Student: Which surface of the target, L-galactose dehydrogenase, does this minibinder cover?

The target sequence: MSIPKRKLGSTGNEVSVIGFGASPLGSVFKEIDEDEGVAAVHEAVKLGINFFDTSPFYGKTRSEQVLGRALKDIPRNKIVVATKVGRYGEQEFDFSAERVTESVNESLRRLNLDYVDIIYCHDIEFDW

The starting binder: QRREEFIEENRKRGYYLELFRVDDEYFAILHLENLFAANLARILAEVLEDFDRRFGVEDFRPR

Modelled complex:
Amino acid sequence: MSIPKRKLGSTGNEVSVIGFGASPLGSVFKEIDEDEGVAAVHEAVKLGINFFDTSPFYGKTRSEQVLGRALKDIPRNKIVVATKVGRYGEQEFDFSAERVTESVNESLRRLNLDYVDIIYCHDIEFDW
Amino acid sequence: QRREEFIEENRKRGYYLELFRVDDEYFAILHLENLFAANLARILAEVLEDFDRRFGVEDFRPR
Repeated sequence: MSIPKRKLGSTGNEVSVIGFGASPLGSVFKEIDEDEGVAAVHEAVKLGINFFDTSPFYGKTRSEQVLGRALKDIPRNKIVVATKVGRYGEQEFDFSAERVTESVNESLRRLNLDYVDIIYCHDIEFDW
Repeated sequence: QRREEFIEENRKRGYYLELFRVDDEYFAILHLENLFAANLARILAEVLEDFDRRFGVEDFRPR
């Protein structure tokens, strides 16, 4: 199976039109087996998905930690990783420059990455 | 009818799609409620077919 890729705006990144949403890795829907989560990420890569979306809000940082575990065995230049800032709990919002900078550094530690490709403001993209 | 069936089918199959658009290109993020790698290829094929139907992505179709 070959998944089409498109340029994501002016970012210079080409991403699969279907990306992997990491919220289930943080047990957002139900408690998960981390090994099954890692296997699902690896299968997604094998099938042509190169875009991975997470957030510090998903599973109260659990999503970023599990995704980081799953991606460490995958060449960094083959994937595009997005995370979010601004929302850190159901009632915990902070969009200040200082918190945003801190949030990105925390996300890089949890993801075990030197950089992320894309950062969103959480709660702007919701509702279809 | 078809939109309602798509929504119900997705919820019954244990996954969720987050749709977004950048510069007139459409993208989806697939959130699997059941993280079984064995089902991913089937689910992805169904999602891609529905995505192409809804947004008319030319690269999915033979010329």

Tutor: A binder strand pairs with the target's backbone around V17 to G21. A binder helix covers target I18, L47 and their neighbours, and a loop reaches target F29 and K30. All structures and outcomes here come from computer prediction, with nothing measured in a lab.

Student: The first trial is L40F/F51Y. In the binder's helix, L40 rests on target E43, A44 and L47, and F51 on target V17 and I18. How does this affect recognition?

Tutor: Predicted recognition looks essentially the same. F40 also reaches target F20 and I49, and Y51 keeps the old contacts. Both sites seem to accept these rings without benefit, so the start remains the best design so far.

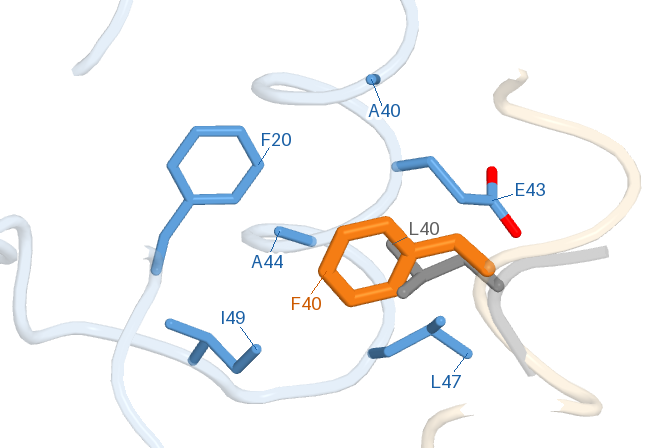
L40F near target F20, E43, A44, L47 and I49, with the old side chain gray, the new one orange and target residues blue. These views use one predicted model apiece and draw its polar contacts as dashes; the text goes by what most predictions agree on, which may be fewer bonds.

Student: Binder A41, in the same helix, touches target L47. Does binding survive A41G intact?

Tutor: Yes, in the prediction. Glycine only grazes target M1 and L47, so the methyl group probably contributes little.

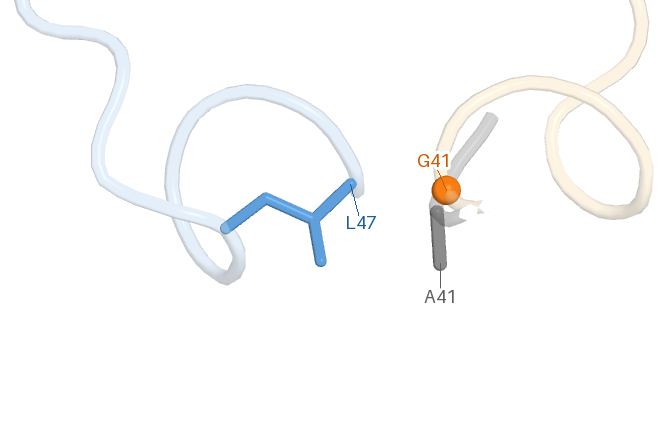
A41G beside target L47.

Student: The binder's loop residue N34 hydrogen-bonds to target K30. How does N34D alter the interaction?

Tutor: The modelled interaction is unaltered. Aspartate forms a salt bridge with K30, perhaps no more useful than a hydrogen bond when water competes for both.

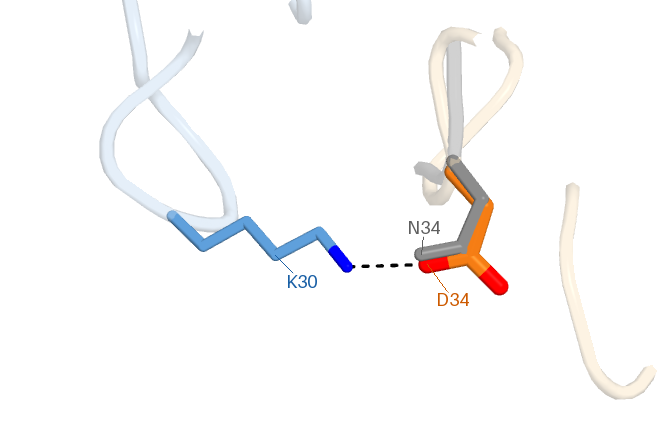
N34D beside target K30.

Student: H31, on the binder's pairing strand, contacts target G21, P24 and F29 and hydrogen-bonds to S23. Does H31Q bind more tightly?

Tutor: No, predicted binding is essentially unchanged. Glutamine keeps G21 and P24 but loses F29 and the hydrogen bond, which therefore seem dispensable.

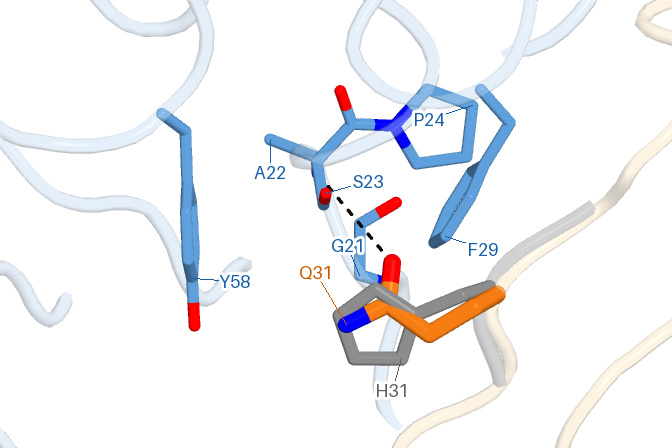
H31Q among target G21, S23, P24, F29 and Y58.

Student: Binder E18, on the first strand, sits near the like-charged target D53, and binder F51 covers target V17 and I18. With E18D/F51I, would binding get stronger?

Tutor: No, it is expected to stay about the same. Neither new residue holds a steady target contact. Reduced repulsion might offset lost packing, or neither may matter much.

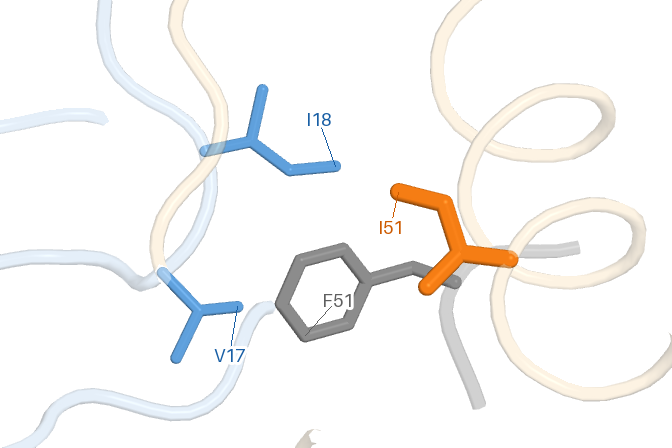
F51I near target V17 and I18.

Student: The binder's loop residue E33 leans on target F29. What does E33P do to recognition?

Tutor: Predicted recognition improves, making this the best design so far. Proline still meets F29, while binder Y16 gains contact with target F29, H31 with target Y58, and L35 with target F20, though some other packing is lost. Proline restricts the backbone and may steady the loop, and its nonpolar ring suits an aromatic neighbour.

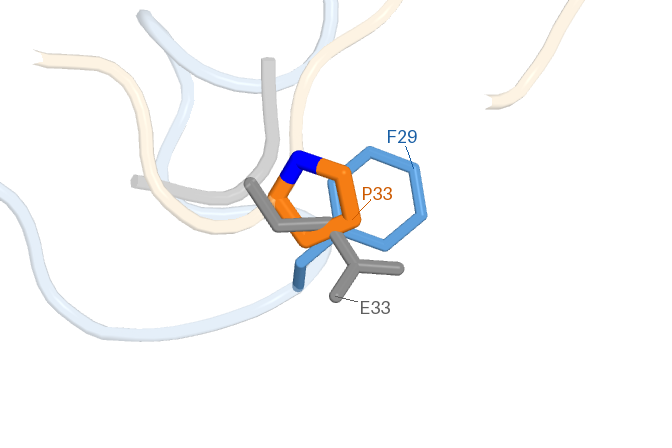
E33P beside target F29.

Student: Binder F60, in the tail, now has no steady target contact. Does binding survive F60L?

Tutor: Yes, it is predicted to stay intact. Leucine makes no lasting contact either, and the mutation is not kept.

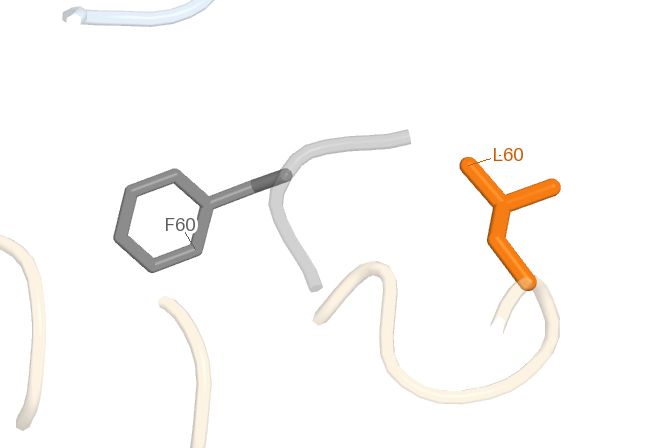
F60L, with the old binder laid onto the new pose and no target residue close enough to draw.

Student: Binder Y16, on the first strand, touches target F29, and loop residue L32 brushes target P24. How does Y16I/L32I alter the interaction?

Tutor: The computed interaction is enhanced, and both mutations join the best design so far. Each isoleucine keeps its predecessor's contact. Binder I29 and L30 gain packing on target G19 and I18, while binder H31 loses some. These branched side chains may settle the strands, but neither mutation can be credited alone.

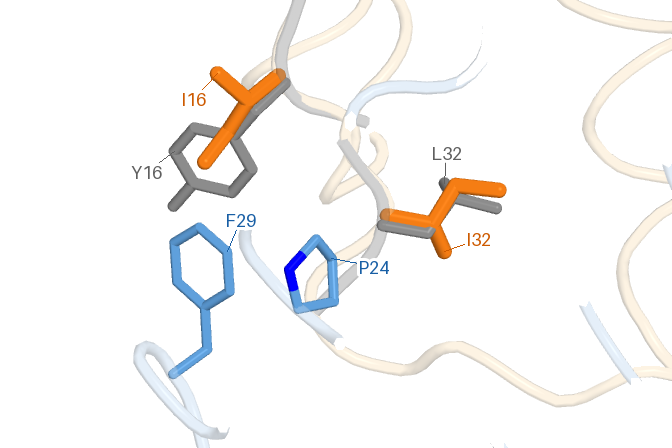
Y16I/L32I near target P24 and F29.

Student: F27, on the binder's pairing strand, lies against target R6, L8 and V15. Does F27W bind more tightly?

Tutor: No, predicted binding is essentially unchanged, so it is not kept here. Tryptophan adds target K7 and V17 and a hydrogen bond to the V15 backbone. More contacts need not mean a better design.

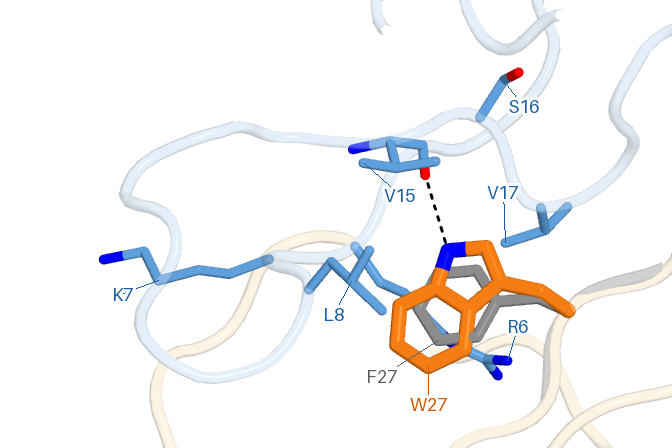
F27W among target R6, K7, L8, V15 and V17.

Student: On that strand, binder E25 packs against target R6 and forms a salt bridge with it. Would E25L strengthen binding?

Tutor: No, it is predicted to weaken greatly. Leucine still touches R6 but cannot pair with its positive charge, so the salt bridge is probably what counts.

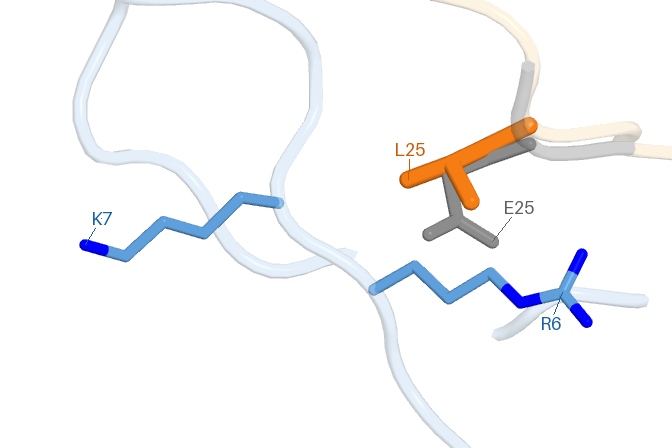
E25L beside target R6 and K7.

Student: The binder's loop residue F36 rests on target E36. How does F36N affect recognition?

Tutor: Predicted recognition suffers. Asparagine still touches target E36, but binder A37 loses a backbone hydrogen bond to that residue. The ring may help position the start of the binder's helix.

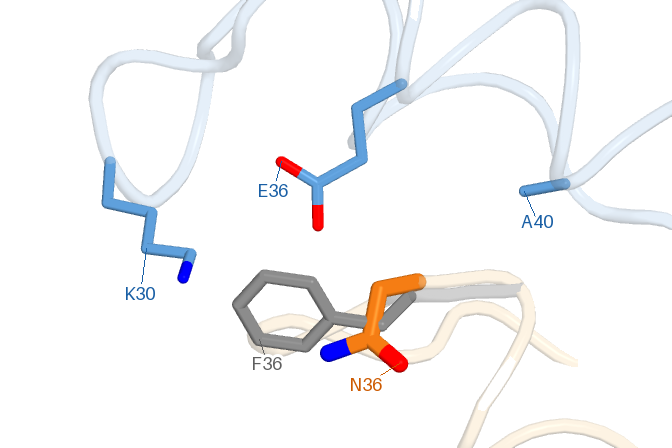
F36N near target K30, E36 and A40.

Student: Binder A28 makes backbone hydrogen bonds with target V17 and G19. Does binding survive A28Y?

Tutor: Yes, and the prediction improves, giving a new best design so far. Tyrosine keeps those bonds and lies against target I18, while binder F20 reaches target I118. Tyrosine suits strands and can cover nonpolar surface that alanine cannot, which may explain the gain.

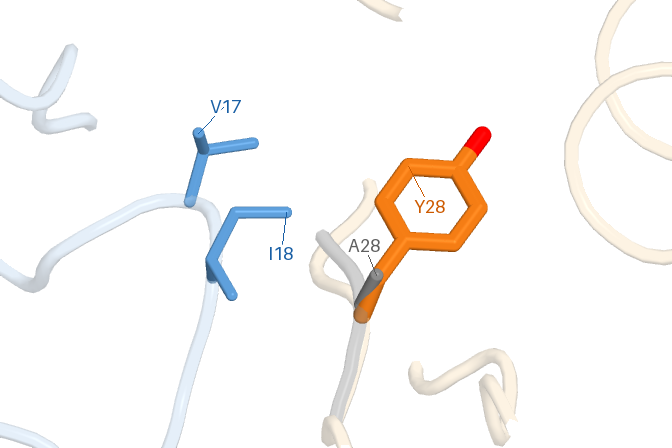
A28Y beside target V17 and I18.

Student: Binder E25 pairs with target R6, while D59, in the tail, now has no steady contact. How does E25Y/D59M alter the interaction?

Tutor: The modelled interaction is diminished. Tyrosine touches R6 and methionine touches target P4 and R6, but the salt bridge is gone. That fits E25L, although this trial cannot separate the two mutations.

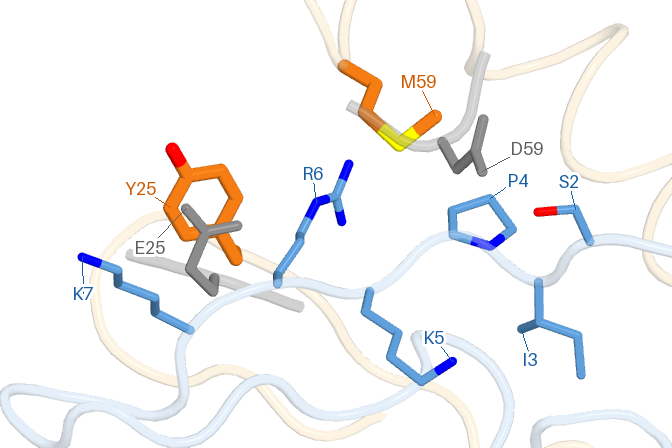
E25Y/D59M near target P4, K5, R6 and K7.

Student: The binder's helix residue V47 only grazes target I18, and its tail residue R61 has no steady contact. Does V47Q/R61K bind more tightly?

Tutor: No, predicted binding is far weaker. Glutamine still grazes I18 and lysine stays free, but binder L44 loses target I3 and I18. A polar group may disturb this greasy patch, though R61K could contribute.

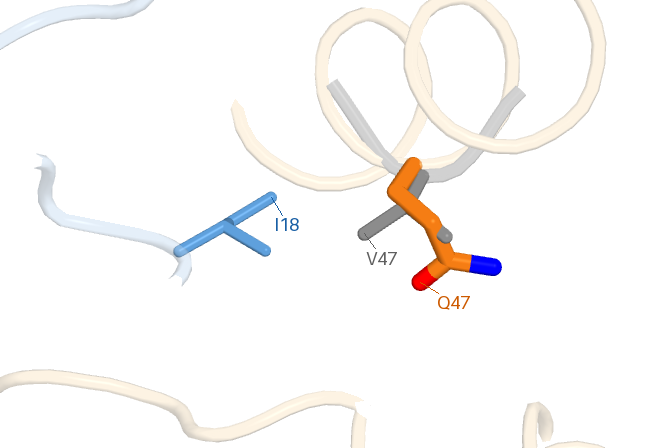
V47Q beside target I18.

Student: In the binder's helix, L44 nestles among target M1, I3, I18, L47 and I49, and F51 touches target V17. Would L44V/F51Q strengthen binding?

Tutor: No, a large weakening is predicted. Valine reaches only I3, and glutamine has no steady contact. Position 51 tolerated tyrosine and isoleucine in earlier pairs, so the shorter residue at 44 is the likelier cause, but a polar 51 may hurt too.

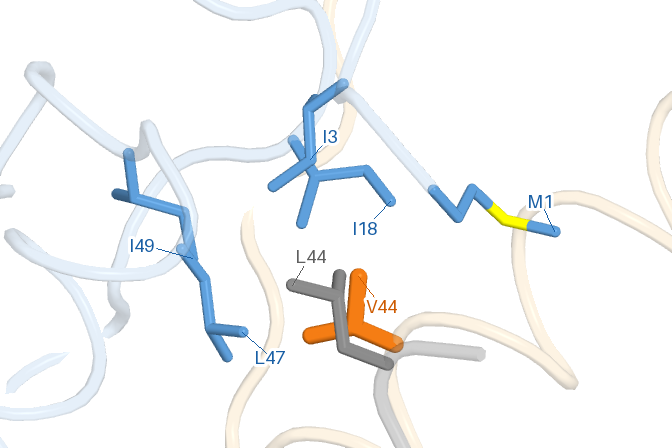
L44V among target M1, I3, I18, L47 and I49.

Student: Binder V47 has just that light touch on target I18. What does V47E alone do to recognition?

Tutor: Predicted recognition suffers badly. Glutamate finds no steady contact, the pose shifts, and binder F20 loses target I118 and Y120. Valine's few contacts don't explain so large an effect. It may support the helix's packing in a place where charge is costly.

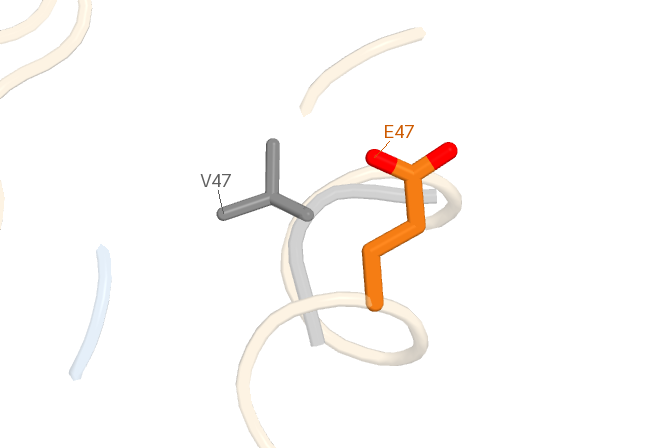
V47E, with the old binder laid onto the new pose and no target residue close enough to draw.

Student: Binder N34 now only brushes target K30. Does binding survive N34G?

Tutor: Yes, it is computed to stay intact. Glycine brushes K30 too. As with N34D, the side chain seems to matter little.

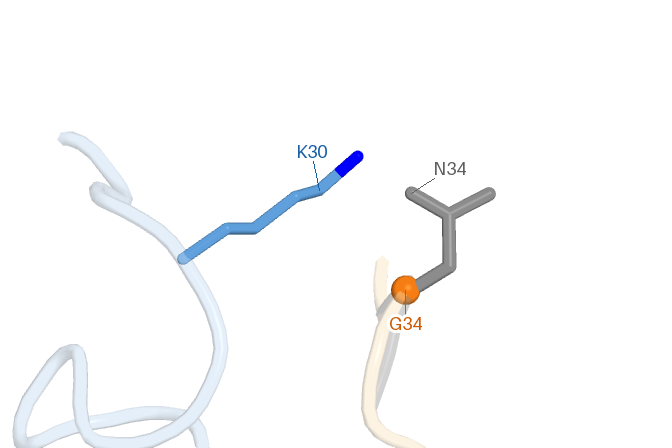
N34G beside target K30.

Student: With binder V47 skimming target I18 and binder D59 lacking a steady contact, how does V47E/D59N alter the interaction?

Tutor: The predicted interaction is greatly diminished. Neither new residue holds a target contact, and binder L44 loses target I3. V47E alone gave a large loss, and D59N does not rescue it.

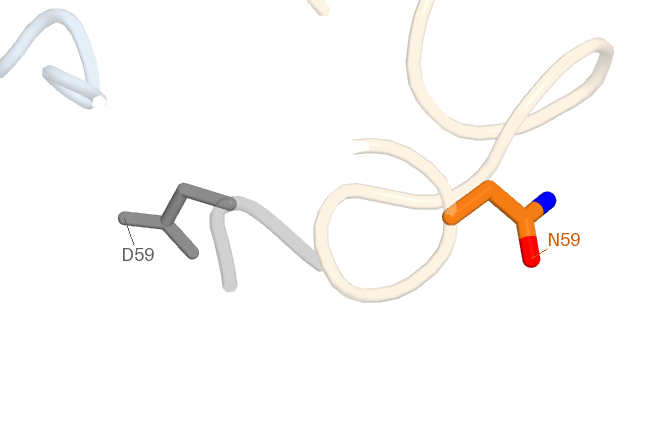
D59N, with the old binder laid onto the new pose and no target residue close enough to draw.

Student: Binder F27 lies on target R6, L8 and V15, and A38, in the helix, grazes target E36. Does F27W/A38R bind more tightly?

Tutor: Yes, tighter binding is predicted, and both mutations are kept. Tryptophan adds target K7, V17 and F51, plus the hydrogen bond to the V15 backbone. Arginine only grazes target E36, though it may attract that acid from a distance. F27W alone made no clear difference before A28Y was present, so the gain could come from arginine, from tryptophan in its new setting, or from both.

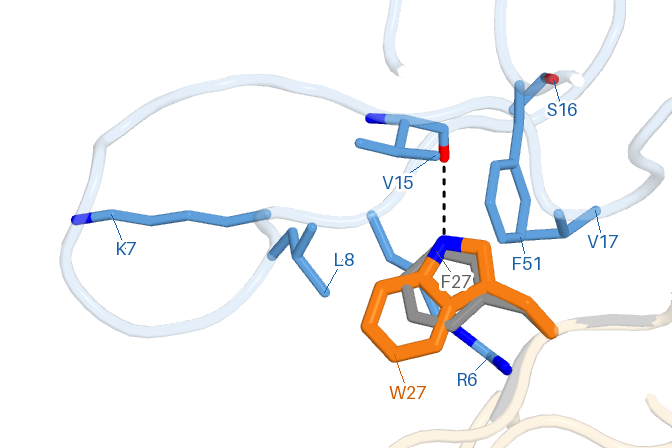
F27W among target R6, K7, L8, V15, V17 and F51.

Student: Which design is best overall?

Tutor: That one, carrying Y16I/F27W/A28Y/L32I/E33P/A38R. It is predicted to be far better than the start, with a confidently modelled interface.

Its sequence is: QRREEFIEENRKRGYILELFRVDDEYWYILHIPNLFARNLARILAEVLEDFDRRFGVEDFRPR

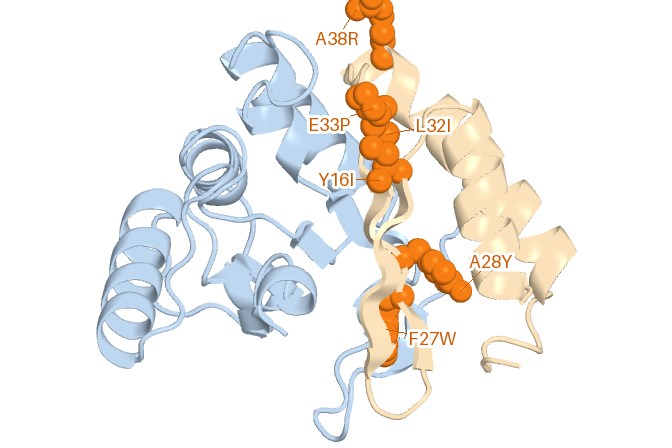
The final complex, with the target pale blue, the binder pale orange and side chains that differ from the start as orange spheres.

Student: What does this target want from a binder?

Tutor: The predictions favor a strand whose positions 28 and 30 pair with the target's backbone at V17, G19 and G21, with aromatics at 27 and 28 and an acid at 25 facing target R6. In the binder's loop they favor proline at 33 against target F29 and an aromatic at 36. The helix appears to need leucine's reach at 44 and a nonpolar residue at 47, over the patch around target I18. Isoleucines at 16 and 32 and arginine at 38 are favored only in the combinations tried, while binder positions 31, 34, 40, 41 and 60 tolerate the changes made.

The predictions argue against removing the acid at 25, putting asparagine at 36, placing polar or charged residues at 47, and shortening 44 while making 51 polar.